# Mutating a minibinder against a Viridibacillus DinB family protein

Target sequence: MITKFEQAQNWVYSLKEYTEKDFFKPIENGKWSVAEIIAHLSFWDKYVLEAILPNMKQNTDIKSIDFQELNDQASNYALSGISVKSLIDQFVESRKRLVAELRTKSDAEFYVQFKINGDKIDPDSGAPFSMYSYISSFIWHDNHHKKQIIEFFNSKYTEDFQVK

Starting binder, 85 residues: MSAEDEREVEELLARFRAEVERLSPEEAAEAFVRADAEYERRFGRRSTPEQLHLFRRDKMRIIMDIMGDGEEGERMKARRRELLE

The site on this DinB family protein combines helical residues, including Phe67, His141 and His144, with a loop running through Asn117, Asp119, Lys120, Ile121, Pro123 and Asp124. The binder meets it mainly with helix 3. Each variant is compared with its parent, the best design up to that point. All structures and outcomes are computed, and none has been tested experimentally.

## 1. P49K+E50D+M64S

This variant is predicted to bind more weakly. In the parent's helix 3, Pro49 rests against target Trp140, His141, His144 and His145, Glu50 meets Phe67, and Met64 grazes Ile121. The variant cannot be placed reliably, and no single mutation can be blamed.

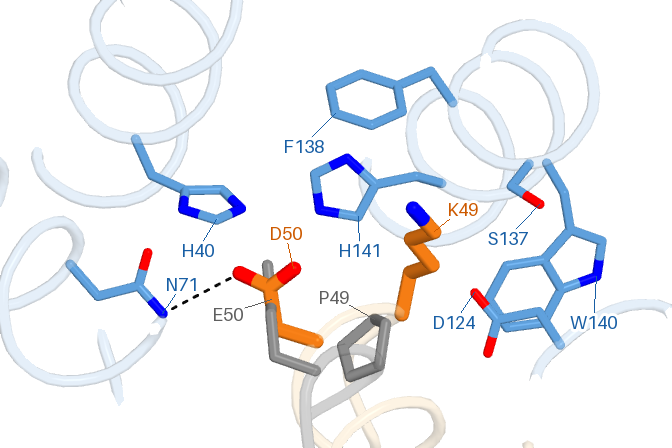
P49K and E50D near target His40, Trp140 and His141, with old side chains gray, new ones orange and target residues blue. Here and below, any dashes link polar atoms that lie close in one sampled model; the text follows the consensus of the predictions, so the two can differ.

## 2. F32Y+M64Q+E72R

Together these mutations are expected to hurt. Binder Phe32 (helix 2) and Glu72 (helix 4) make no lasting target contact, and Met64 only brushes Ile121. The variant's pose is uncertain, and such sparse contacts do not explain why.

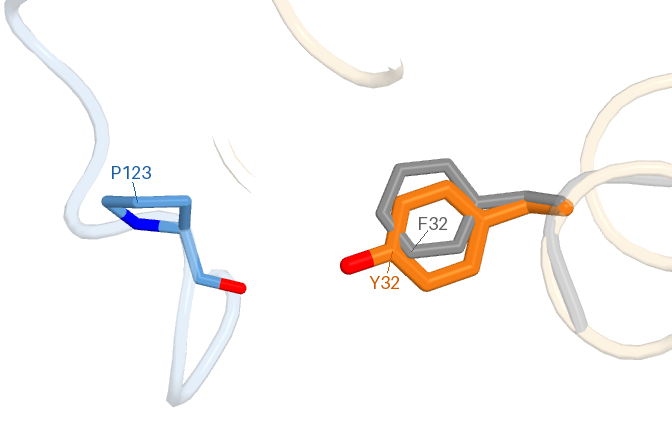
F32Y near target Pro123, with the variant overlaid on the parent's pose.

## 3. R45Y+R56G+R61K

Weaker binding is predicted. The parent's loop residue Arg45 makes a backbone hydrogen bond to target Lys31, while Arg56 and Arg61 in helix 3 form salt bridges with target Asp124 and Asp119. No dependable pose emerges. Glycine cannot form a salt bridge and tends to destabilize helices, but its effect is not isolated here.

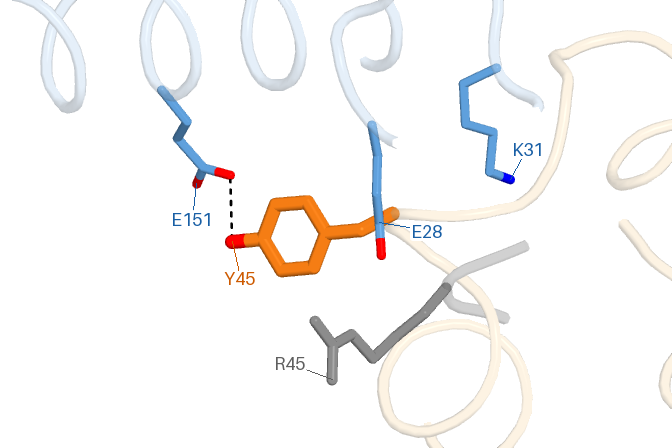
R45Y near target Glu28, Lys31 and Glu151.

## 4. E6K

The E6K variant is predicted to bind more tightly and becomes the parent. Position 6, in binder helix 1, has no persistent target contact as either glutamate or lysine. The charge reversal may act indirectly, but the contacts offer no explanation.

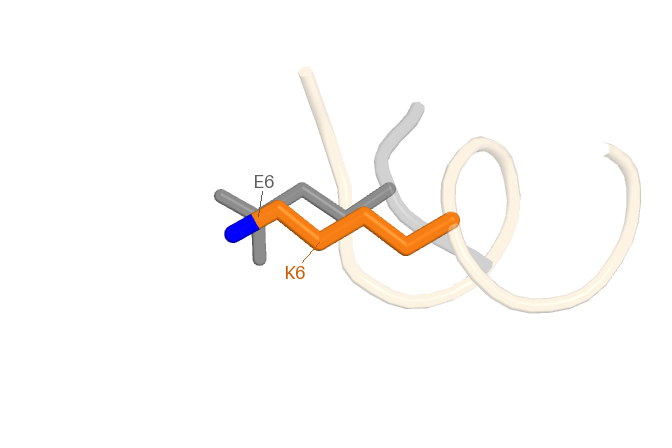
E6K, with no target residue near enough to draw.

## 5. E30D+L54Y+R80Y

This combination is expected to help and is carried forward. In binder helix 3, Leu54 simply lay against target Phe67; Tyr54 keeps that contact and hydrogen-bonds to Asp66 and the Phe67 backbone. In helix 4, Tyr80 preserves Arg80's hydrogen bond to the target Pro123 backbone and adds packing against Ser125 and Gly126. Position 30, in helix 2, stays out of contact.

Elsewhere, binder Arg56 now packs against Asp124, and Arg81 lies on Gly126 and bonds to its backbone. Tyrosine's pairing of a broad ring with a hydroxyl plausibly suits these partly polar surfaces, although credit cannot be divided among the mutations.

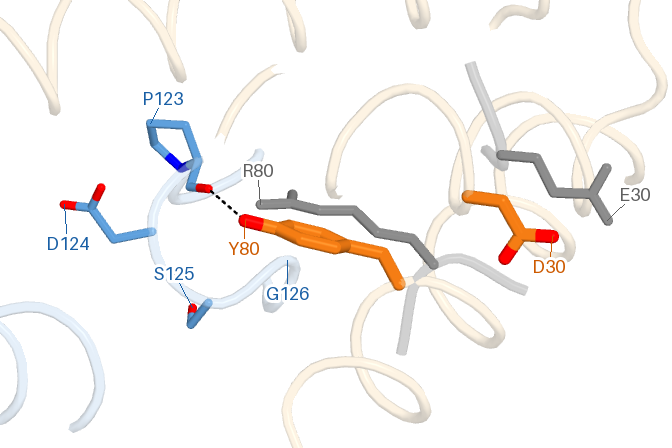
R80Y and E30D, with target Pro123, Asp124, Ser125 and Gly126.

## 6. R81N

With R81N, predicted binding is much weaker. The parent's Arg81 extends from helix 4 to cover target Gly126 and hydrogen-bond to its backbone. The variant has no reliable pose, perhaps because asparagine is too short to lie along the loop.

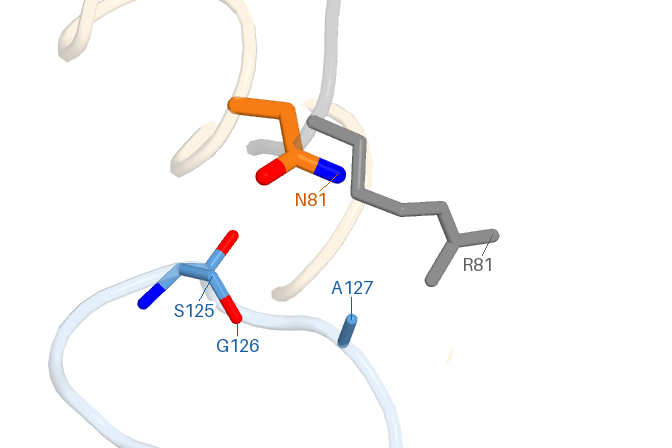
R81N near target Ser125, Gly126 and Ala127.

## 7. R56L

R56L is expected to hurt badly. Binder Arg56 rests on target Pro123 and Asp124 and pairs with the aspartate's negative charge. Leucine offers a nonpolar surface but no salt bridge, which may be why the complex can no longer be modelled with confidence.

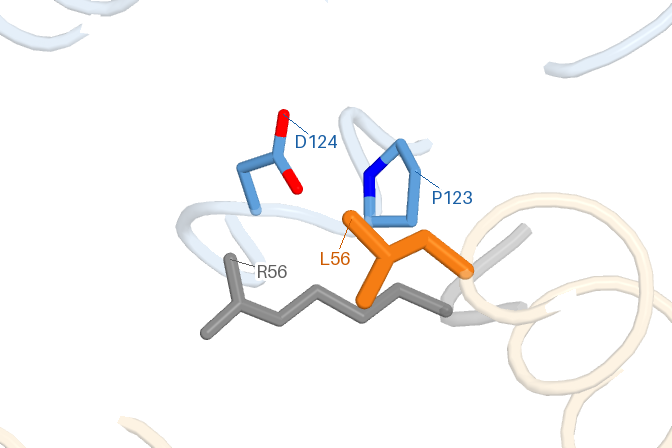
R56L near target Pro123 and Asp124, with the variant overlaid on the parent's pose.

## 8. F32Q

This variant is predicted to bind far more weakly. Binder Phe32 now just grazes target Pro123, and Gln32 has no lasting contact. Binder Leu52 and Arg81 even gain contacts, with Trp140 and Ala127 respectively, so the interface poorly explains the loss. Phenylalanine may instead support the binder's own fold.

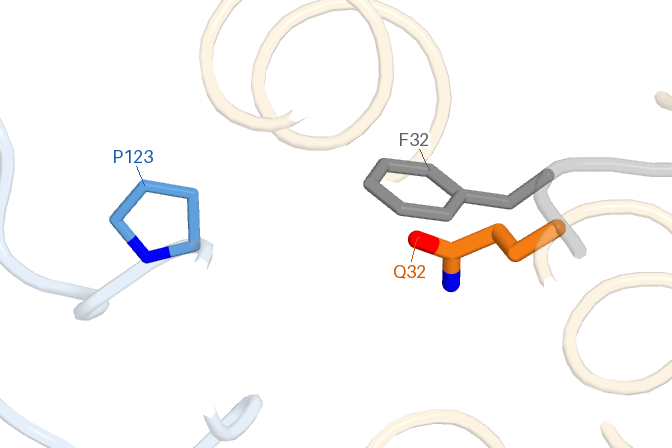
F32Q near target Pro123.

## 9. K77I

Tighter binding is predicted for K77I, which joins the parent. In binder helix 4, Lys77 lay against target Ile121, whereas Ile77 sits on Gly126. Binder Arg61 regains a hydrogen bond to the Asn117 backbone seen in the starting design, and Arg81 gives up its bond to Gly126 while adding packing on Ala127. Glycine leaves the backbone exposed, and a compact nonpolar side chain may cover it well.

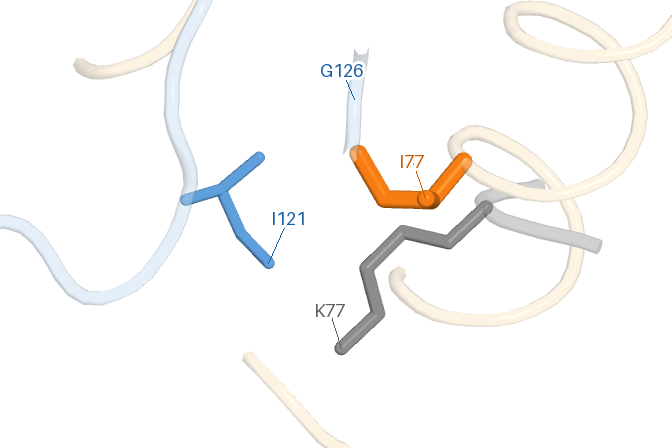
K77I with target Ile121 and Gly126.

## 10. V9I+F32Y+D69E

These mutations are expected to hurt considerably. Binder position 9, in helix 1, remains out of contact, and Tyr32 loses the light touch on target Pro123. The loop residue Asp69 formed a salt bridge with target Lys120, which Glu69 fails to keep despite its identical charge. The pose shifts, and binder Glu50 loses a hydrogen bond it makes to His141 in the parent. Any of the mutations could be responsible.

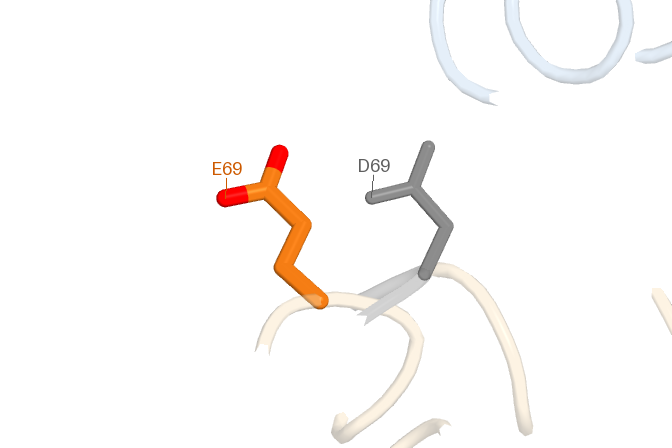
D69E, with the parent overlaid on the new pose and no target residue near enough to draw.

## 11. R81Y

The R81Y variant is predicted to bind much more weakly. Binder Arg81 spans target Gly126 and Ala127, but Tyr81 touches only Ala127, and the bond from binder Glu50 to His141 disappears. Since asparagine also fares poorly, this position may need arginine's flexible reach or its charge.

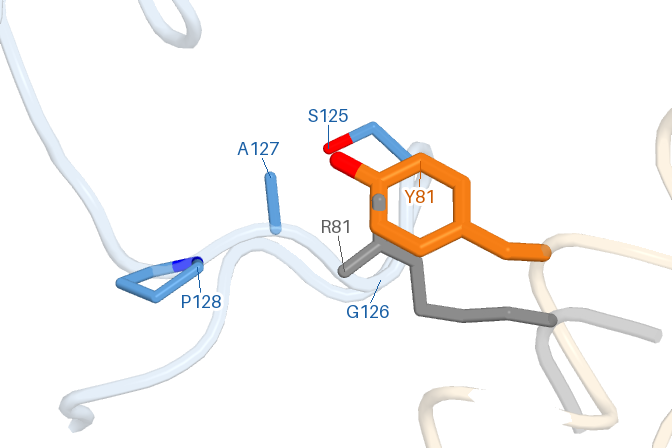
R81Y near target Ser125, Gly126, Ala127 and Pro128.

## 12. P49L+R56I+R57Y

A large drop in binding is predicted. In the parent's helix 3, Pro49 meets target His144, Arg56 pairs with Asp124, and Arg57 lies on Pro123. The variant finds no trustworthy pose. Losing the salt bridge may contribute, as with R56L, but the effects cannot be separated.

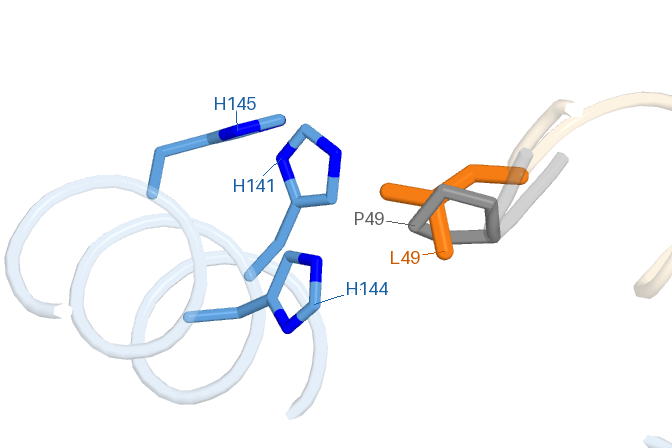
P49L near target His141, His144 and His145, with the variant overlaid on the parent's pose.

## 13. R56Q

R56Q is expected to hurt severely. Binder Gln56 still packs against target Pro123 but loses both the packing and the salt bridge with Asp124. Polarity alone appears insufficient: every replacement tried here lacks arginine's length and positive charge.

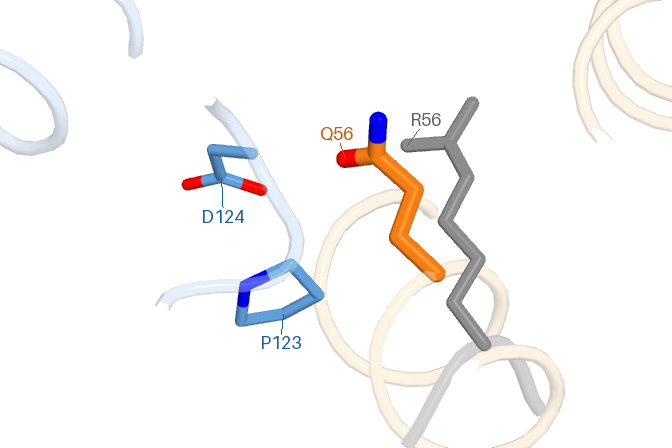
R56Q with target Pro123 and Asp124.

## 14. R57Y

On its own, R57Y is predicted to weaken binding greatly. Binder Arg57 lies against target Pro123 without a salt bridge, yet replacing it leaves the pose uncertain. A rigid ring may fit poorly here, or the positive charge may matter near this acidic loop.

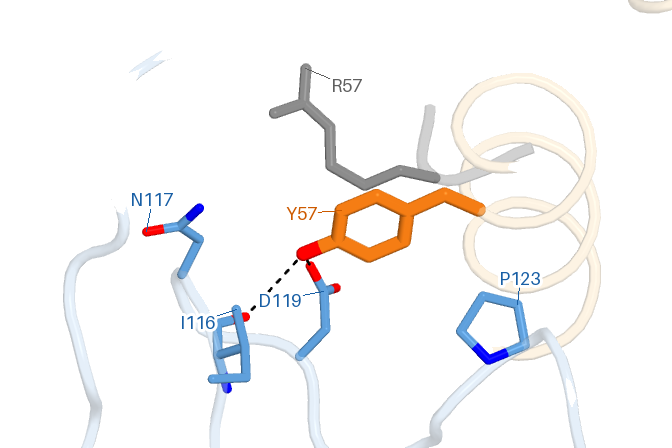
R57Y near target Ile116, Asn117, Asp119 and Pro123.

## 15. H53F

Predicted binding is essentially unchanged by H53F, and the parent is retained. His53, in binder helix 3, packs among target Phe67, Pro123 and Asp124 and hydrogen-bonds to the aspartate. Phe53 keeps only the Phe67 and Pro123 contacts, suggesting that ring packing matters more than this bond, or compensates for its loss.

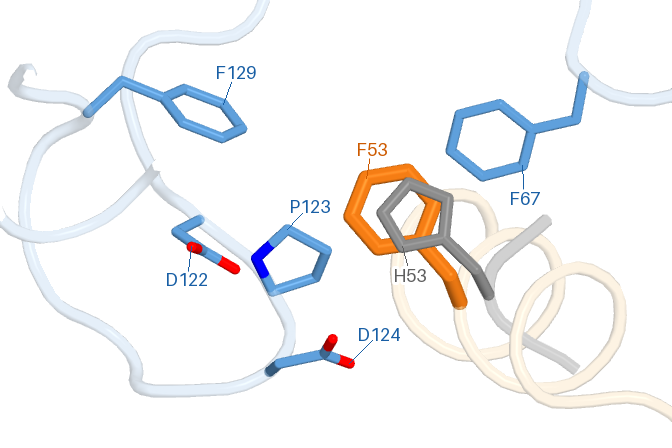
H53F among target Phe67, Pro123 and Asp124.

## 16. E50L

The E50L variant is predicted to bind far more weakly. Binder Glu50 hydrogen-bonds to target His40 and His141 and touches Phe67. Leu50 packs against target Trp44 and Phe67 but cannot make those bonds, and binder Tyr54 also loses its bonds to Asp66 and the Phe67 backbone. New contacts from binder Gly44 to Lys31 and Pro49 to His145 apparently do not compensate. The histidines seem to need a polar partner.

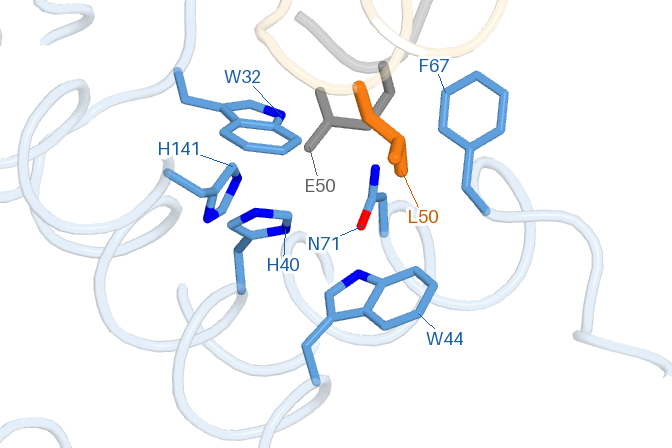
E50L among target His40, Trp44, Phe67 and His141.

## The best design and what the target favors

The best design is variant 9, carrying E6K+E30D+L54Y+K77I+R80Y. It has a confidently modelled interface and is predicted to bind much more tightly than the starting binder.

Final sequence: MSAEDKREVEELLARFRAEVERLSPEEAADAFVRADAEYERRFGRRSTPEQLHYFRRDKMRIIMDIMGDGEEGERMIARYRELLE

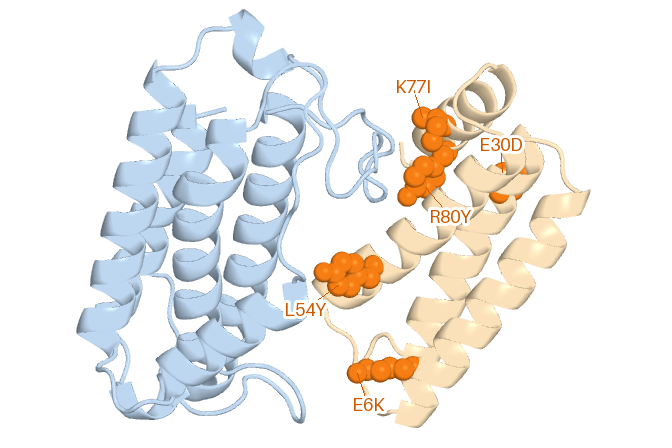
The final complex, with the target pale blue, the binder pale orange and side chains that differ from the start as orange spheres.

The predictions favor a binder that grips the target's acidic loop with helix 3 and covers Ser125 to Ala127 with helix 4. In helix 3, they favor Glu50 facing the target histidines, Arg56 paired with Asp124, and Arg57 against Pro123. Position 53 accepts either a histidine or a phenylalanine ring. In helix 4, nonpolar Ile77 and long, flexible Arg81 suit the surface around Gly126. Tyr54, beside target Asp66 and Phe67, and Tyr80, at the Pro123 backbone, combine packing with hydrogen bonding, though they are tested only together with E30D. The salt bridges from binder Arg61 and Asp69 to target Asp119 and Lys120 persist but are never tested alone.

The predictions argue against neutral replacements for binder Arg56, Arg57 or Arg81 and against a nonpolar side chain at position 50. They also favor keeping Phe32, even though it makes little contact with the target.